# Side-chain changes in an antibody Fv against a YdhG-like protein

The starting design is an antibody Fv whose VH and VL domains both rest on a YdhG-like domain-containing protein from Streptomycetaceae, covering parts of its strands, loops and helical surface. All structures and binding effects described here are computed, and none has been measured.

Target: MDRVQEYIDAIPPGHRPLFDRVSGLILKEFPQVSVALSYGMPTYRVGKRRLYIGVWWHGVSIYGWGTDRDGGFSARHPTLISGKATIRLRSMDMAAVTDDELRALIRAALTA

Starting design: VH: EVQLVQSGAEVKKPGASVKVSCKASGYTFTSYPMHWVRQAPGQGLEWIGGINPGSGNTFYRRKFQGRVTMTADTSTSTVYMELSSLRSEDTAVYYCARSDDDRRIFYYWGQGTLVTVSS VL: DVQVTQSPSSLSASVGDRVTITCRSSESVEEGDIGIYISWYLHKPGKAPQLLIYETSKRASGVPDRFSGSGSGTDFTLTISSLQPEDFATYYCQQFSSAYATFGQGTKVEIK

A model of the two together, with the target as the first chain:
Amino acid sequence: MDRVQEYIDAIPPGHRPLFDRVSGLILKEFPQVSVALSYGMPTYRVGKRRLYIGVWWHGVSIYGWGTDRDGGFSARHPTLISGKATIRLRSMDMAAVTDDELRALIRAALTA
Amino acid sequence: EVQLVQSGAEVKKPGASVKVSCKASGYTFTSYPMHWVRQAPGQGLEWIGGINPGSGNTFYRRKFQGRVTMTADTSTSTVYMELSSLRSEDTAVYYCARSDDDRRIFYYWGQGTLVTVSS
Amino acid sequence: DVQVTQSPSSLSASVGDRVTITCRSSESVEEGDIGIYISWYLHKPGKAPQLLIYETSKRASGVPDRFSGSGSGTDFTLTISSLQPEDFATYYCQQFSSAYATFGQGTKVEIK
Repeated sequence: MDRVQEYIDAIPPGHRPLFDRVSGLILKEFPQVSVALSYGMPTYRVGKRRLYIGVWWHGVSIYGWGTDRDGGFSARHPTLISGKATIRLRSMDMAAVTDDELRALIRAALTA
Repeated sequence: EVQLVQSGAEVKKPGASVKVSCKASGYTFTSYPMHWVRQAPGQGLEWIGGINPGSGNTFYRRKFQGRVTMTADTSTSTVYMELSSLRSEDTAVYYCARSDDDRRIFYYWGQGTLVTVSS
Repeated sequence: DVQVTQSPSSLSASVGDRVTITCRSSESVEEGDIGIYISWYLHKPGKAPQLLIYETSKRASGVPDRFSGSGSGTDFTLTISSLQPEDFATYYCQQFSSAYATFGQGTKVEIK
């Protein structure tokens, strides 16, 4: 059974476009990436590195990007950081973060 | 003061549906998710799912997917949980509980609603 | 699905005893920023559950300091340093993964 596809199929319609945006950017940047369910959410792994992409009540959350490996995202978007280690994107304001910013985060997090 | 007041006890036959209500007061209803947690006799707490009353978005535990529907009525500040195709193992006390966005903790709880499923 | 498993399922203790309850998440956390946070609840028959500990170690408002939480990785602990008569109850750990919550099976604490 493909548990990742079950998770994705259950994403509320209001959050699916933002999830697909983030997922699509990861897949485009790292076509070799493997995707499996870990900690109850889709996990995108390249070698020893990974990003966890889940949903939260207002959008999509990103975990696992690591110290110094966010491509400057936290400095540019301090209000989108939750706790020490979670980026919380909002589906009602997808334009607040550009694709270039997301690509920078993805490259920083997943490049060895 | 945050208060969550649930509808009264229900007795249902197997195969029927039940709809439990949870009326909220003391806070901005649309700003916080509402969850449903149940406890069957002799069992532990079991999370069923939740709803964002502002957007209507829902998240359900996989085992309840297809049998549960959660809705919110913003004009009455009330969340509903409907569970269909009832079985005897659905006999439980059903609680609503409010979470916050950041910590995802259940600080505020309703008083519980006993749903009994018996032939 | 992430599962959390409590141990023991029940215990008997005397007033004044130190009680330790453990909770184990089914998935190991790699080094990184995914942070697993465990909450602990007390539940007595006929009453709604009561939050005791959140974010692994923070006491909720009004909770006596005899209750403490700790842990990291996959292993988490609730400690009652000196059991009181009002502490007989069932205790649950709880974890969120994404928007999904999971409770442990519960630990019943009985006063001798």

Numbering is sequential along each chain. Antibody residues are labelled VH or VL, and unlabelled residues belong to the target.

VH Pro33, VH His35, VH Asn52 and VH Phe59 gather around the target's Trp57. The first VL binding loop lies against Tyr39, Tyr52 and Tyr63, while VL Ala99 makes a backbone hydrogen bond with Val55. The third VH binding loop faces Arg88.

## Round 1

The change is phenylalanine in place of VH Thr58, which only grazes Pro12. Predicted affinity decreases, so the starting design remains the reference, the best design so far and the basis for the next change. The variant cannot be placed reliably on the target, leaving the cause unclear.

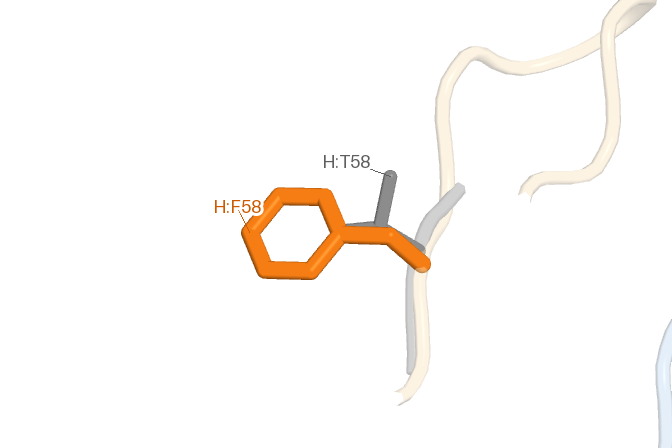
Phenylalanine in place of VH Thr58, with the old side chain gray and the new one orange; target residues, blue in close-ups, are too distant to appear here. Throughout, dashed lines are the polar contacts of just the one model drawn; a bond that most other predictions lack is treated as absent in the text.

## Round 2

This round puts tryptophan in place of VH His35, which rests against Trp57. The change is predicted to impair binding and is dropped. The modelled arrangement is uncertain, although the larger ring may crowd the space around Trp57.

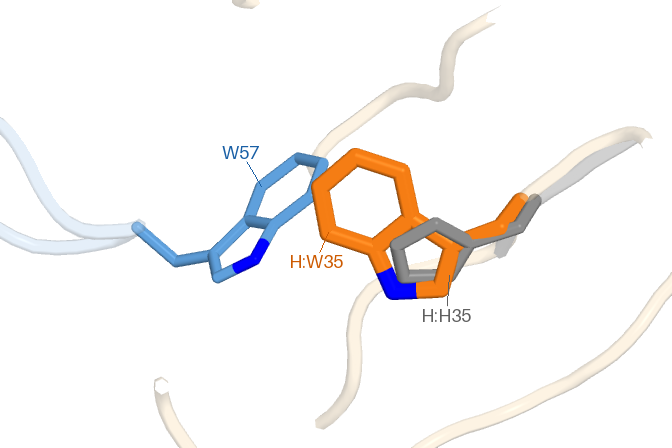
Tryptophan in place of VH His35 beside Trp57, with the variant laid onto the reference pose.

## Round 3

Lysine in place of VL Ser97 comes with asparagine in place of VL Ser98. The first serine hydrogen-bonds to the Tyr39 backbone, and the second to Tyr7 and the Val55 backbone. The variant is predicted to bind more weakly, and both serines stay. With paired changes and no dependable structure, the loss cannot be assigned to either.

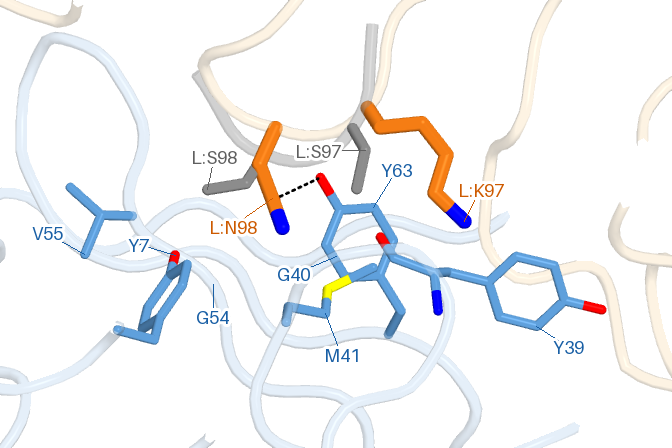
Lysine in place of VL Ser97 and asparagine in place of VL Ser98, near Tyr7, Tyr39, Val55 and Tyr63.

## Round 4

Phenylalanine in place of VL Tyr100 removes the hydroxyl from a side chain that brushes Tyr7 and Ala10. This is predicted to destabilize the complex, so tyrosine remains. The hydroxyl may matter, but the variant's position is too uncertain to show how.

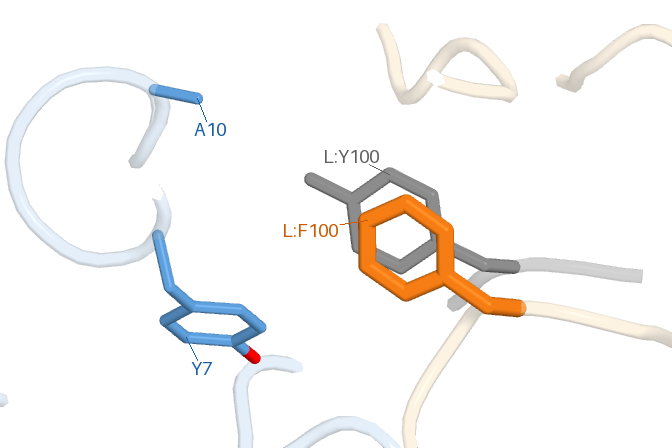
Phenylalanine in place of VL Tyr100, near Tyr7 and Ala10.

## Round 5

Here leucine stands in place of VL Ser97, which hydrogen-bonds to the Tyr39 backbone. Predicted affinity increases, and the variant becomes the reference.

The leucine nestles against Tyr39 and Tyr63, and covering these rings with a nonpolar side chain probably outweighs the lost hydrogen bond. The first VL loop also adjusts: VL Ser28 and VL Val29 release Tyr39, while VL Glu31 meets it and forms salt bridges with Arg45 and Arg50.

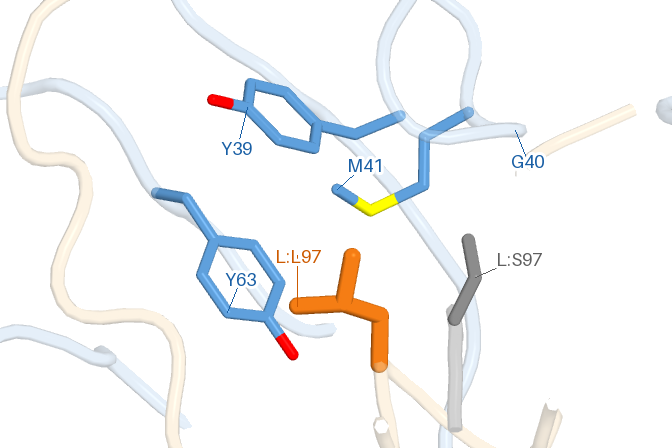
Leucine in place of VL Ser97, with Tyr39, Gly40, Met41 and Tyr63.

## Round 6

The changes are threonine in place of VH Asp102 and valine in place of VL Ala99. In the reference, the aspartate lightly touches Ser82 and Arg88, while the alanine bonds to the Val55 backbone and lies against Trp56 and Trp57. Together they are predicted to impair binding, and neither is kept.

The threonine finds no lasting partner. The valine still touches both tryptophans but loses the backbone bond, perhaps because its branched side chain hinders close approach. The salt bridge from VL Glu31 to Arg45 also disappears. Either change could be responsible.

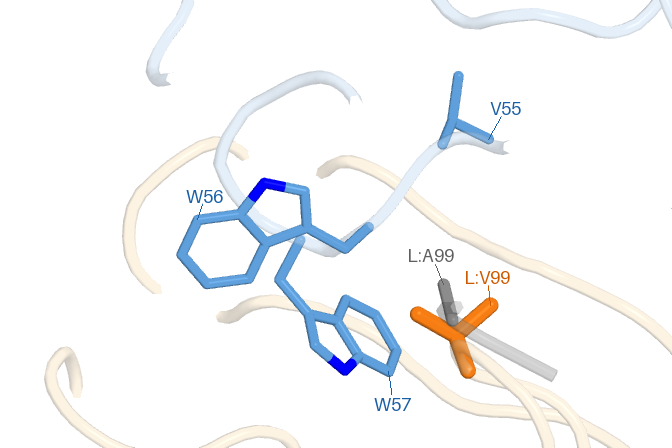
Valine in place of VL Ala99, with Val55, Trp56 and Trp57.

## Round 7

Aspartate in place of VH Asn52 adds a negative charge at a position touching Trp57. The variant is predicted to bind more tightly and becomes the reference. Similar in shape to asparagine, the aspartate touches the same tryptophan, so the contacts do not explain the gain.

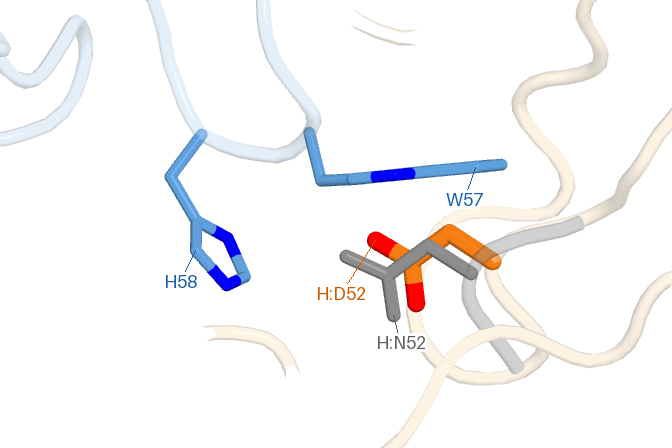
Aspartate in place of VH Asn52, beside Trp57 and His58.

## Round 8

Glutamate goes in place of VL Phe96, which has only marginal contact with Trp57. Predicted affinity decreases sharply, and the reference stands.

The glutamate makes no steady target contact, and the Fv shifts. VH Asp101 gains a salt bridge with Arg88, but VH Phe59 leaves Pro12 and Val55. The aromatic ring of VL Phe96 may support the binding loops from within, a role poorly suited to a charged group.

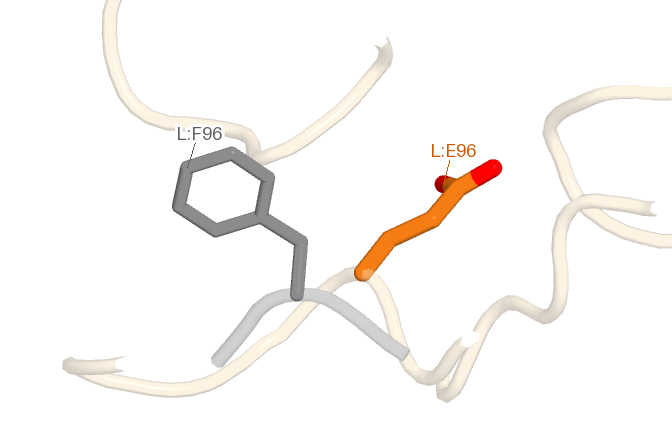
Glutamate in place of VL Phe96, with the reference Fv laid onto the variant's pose and no target residue near enough to draw.

## Round 9

Proline in place of VH Asp101 accompanies phenylalanine in place of VL Asp33. The VH aspartate bonds through its backbone to Arg88, and the VL aspartate forms a salt bridge with Lys84. The pair is predicted to destabilize the complex and is set aside.

The proline preserves the backbone bond, and the phenylalanine meets Tyr52 and Tyr63. However, the salt bridge is gone, and VL Tyr37 loses its hold on Gly83 and Lys84. The aromatic packing may not repay these losses, though the proline could also contribute.

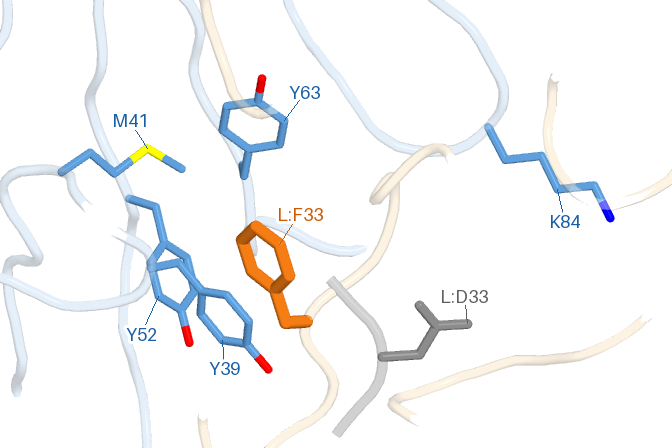
Phenylalanine in place of VL Asp33, with Tyr39, Tyr52, Tyr63 and Lys84.

## Round 10

This round combines histidine in place of VH Gly50 with alanine in place of VL Ser98. The glycine just reaches Trp57, and the serine's backbone hydrogen-bonds to Tyr63. The variant is predicted to bind far more weakly and is discarded. No trustworthy pose emerges. Histidine might crowd Trp57, but its effect cannot be separated from the alanine's.

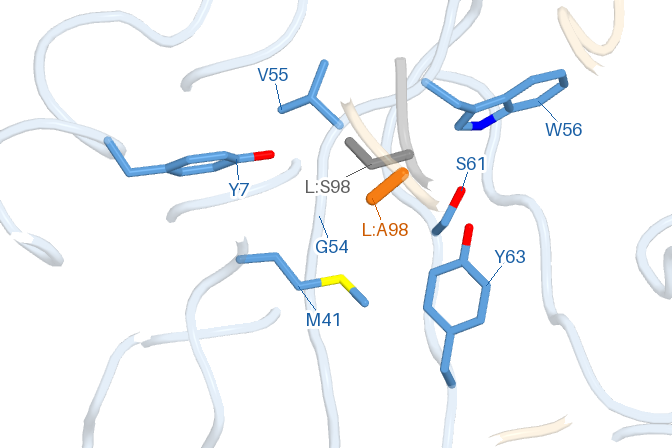
Alanine in place of VL Ser98, with Tyr7, Met41, Val55 and Tyr63.

## Round 11

The change is tyrosine in place of VH Arg104, which hydrogen-bonds to Tyr63 and lies near the similarly charged Arg88. It is predicted to stabilize the complex and enters the reference.

The tyrosine lies against Trp57 and hydrogen-bonds to it. VH Asp102 gains a bond to Ser82 and takes over from VH Asp101 as backbone partner to Arg88. Relief of repulsion between the arginines is a likely contributor.

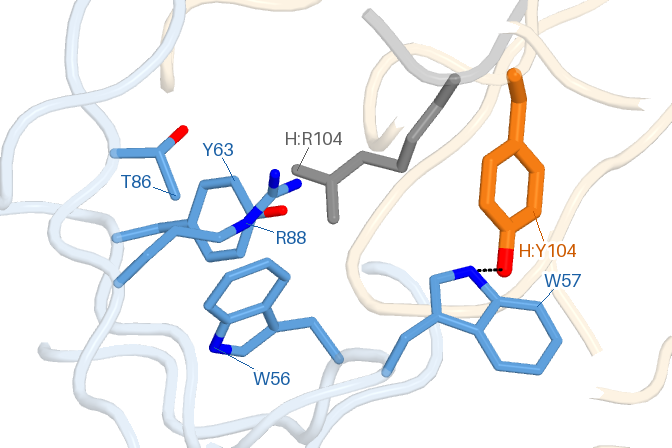
Tyrosine in place of VH Arg104, with Trp57, Tyr63 and Arg88.

## Round 12

Glutamate in place of VL Phe96 returns on the updated reference, where the phenylalanine skims Arg88. The change is again predicted to impair binding severely and is not retained. Despite the nearby positive charge, the glutamate finds no stable target partner, and VL Glu31 loses packing with Arg50 and a hydrogen bond to Tyr52. This fits a structural role for the phenylalanine.

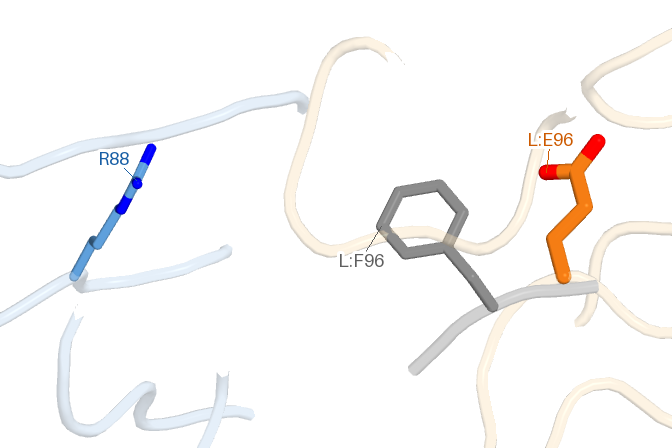
Glutamate in place of VL Phe96, near Arg88.

## Round 13

Tryptophan in place of VL Ile34 is paired with valine in place of VL Ala99. The isoleucine sits among Tyr39, Tyr52 and Tyr63, and the alanine bonds to the Val55 backbone. Predicted affinity decreases greatly, leaving the reference unchanged.

The tryptophan keeps the tyrosine contacts and reaches Gly64. The valine touches Val55, Trp56 and Trp57 but, as in round 6, lacks the backbone bond. Extra bulk may disturb a close fit, although neither change is tested alone.

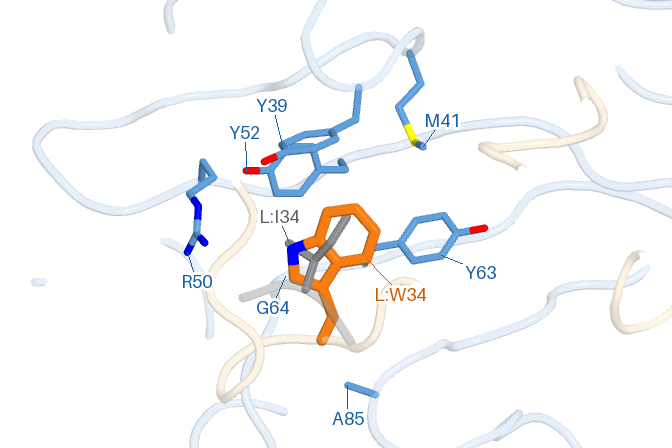
Tryptophan in place of VL Ile34, with Tyr39, Tyr52, Tyr63 and Gly64.

## Round 14

Glutamate in place of VH Asp102 lengthens a residue that hydrogen-bonds to Ser82 and holds Arg88 through a salt bridge and a backbone bond. Predicted affinity is essentially unchanged, and aspartate stays. Of those contacts, glutamate retains only the backbone bond, while VH Asp101 gains contact with Trp57. The lost interactions may be worth little, or the new one may offset them.

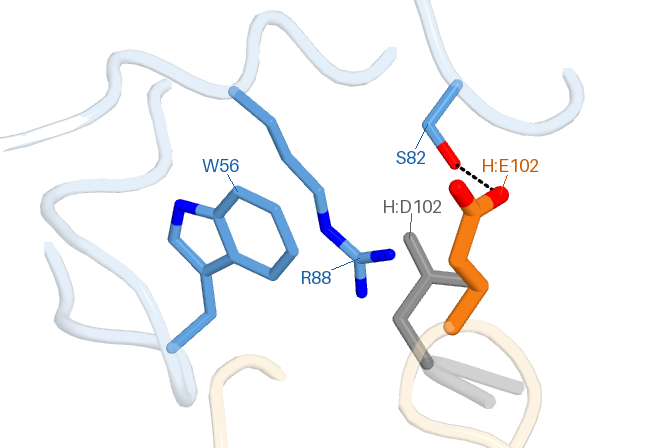
Glutamate in place of VH Asp102, with Trp56, Ser82 and Arg88.

## Round 15

The changes are aspartate in place of VH Tyr104 and glycine in place of VL Ser98. The tyrosine touches and hydrogen-bonds to Trp57. The serine touches Met41 and hydrogen-bonds with Tyr7, Val55 and Tyr63. The pair is predicted to improve binding, and both changes are carried forward.

The aspartate forms a salt bridge with Arg88, while the glycine keeps only the backbone bond to Tyr63. Nearby, VL Leu97 reaches Met41 and VL Ile36 meets Tyr63, although VH hydrogen bonds to His15 and Ser82 are lost. Charge pairing and closer VL packing may both help, but their shares are unknown.

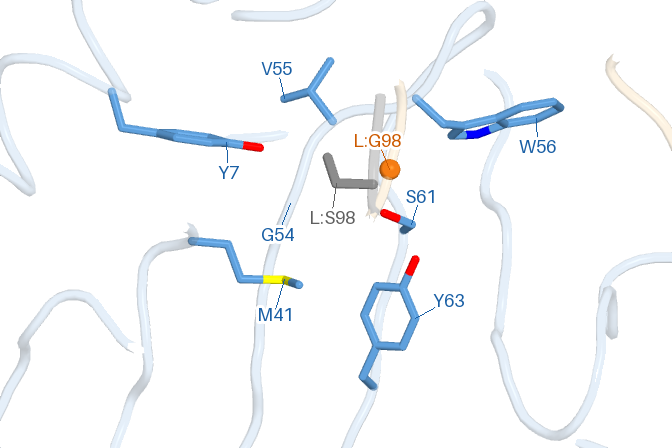
Glycine in place of VL Ser98, with Tyr7, Met41, Val55 and Tyr63.

## The resulting design and the target's preferences

The round 15 variant is the best overall and is predicted to bind far more tightly than the starting design. It carries VH Asp52, VH Asp104, VL Leu97 and VL Gly98.

Final design: VH: EVQLVQSGAEVKKPGASVKVSCKASGYTFTSYPMHWVRQAPGQGLEWIGGIDPGSGNTFYRRKFQGRVTMTADTSTSTVYMELSSLRSEDTAVYYCARSDDDRDIFYYWGQGTLVTVSS VL: DVQVTQSPSSLSASVGDRVTITCRSSESVEEGDIGIYISWYLHKPGKAPQLLIYETSKRASGVPDRFSGSGSGTDFTLTISSLQPEDFATYYCQQFLGAYATFGQGTKVEIK

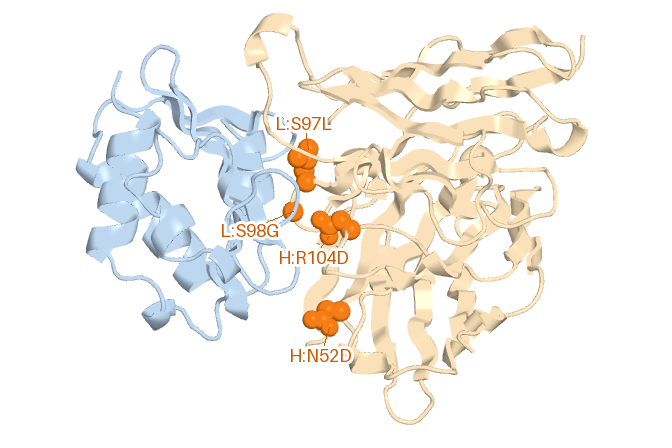
The final complex, with the target pale blue, the Fv pale orange and the side chains that differ from the start as orange spheres.

The predictions favor medium-sized nonpolar side chains against the target's tyrosines: VL Leu97 on Tyr39 and Tyr63, with VL Ile34 also covering Tyr52. They favor acidic partners for its arginines, with VL Glu31 facing Arg45 and Arg50, and VH Asp104 facing Arg88. Predicted affinity rises as VH position 104 goes from positive to neutral to negative, though the last step also includes VL Gly98.

Around Trp57, the preferred design keeps the rings of VH Pro33, VH His35 and VH Phe59 alongside VH Asp52. The small VL Gly98 and VL Ala99 offer backbone hydrogen bonds to Tyr63 and Val55, respectively.

The predictions argue against tryptophan at VH position 35 and, from paired changes only, against added bulk at VH Gly50, VL Ile34 and VL Ala99. They also favor keeping VL Tyr100 and especially VL Phe96, where glutamate is costly even though the original ring scarcely meets the target.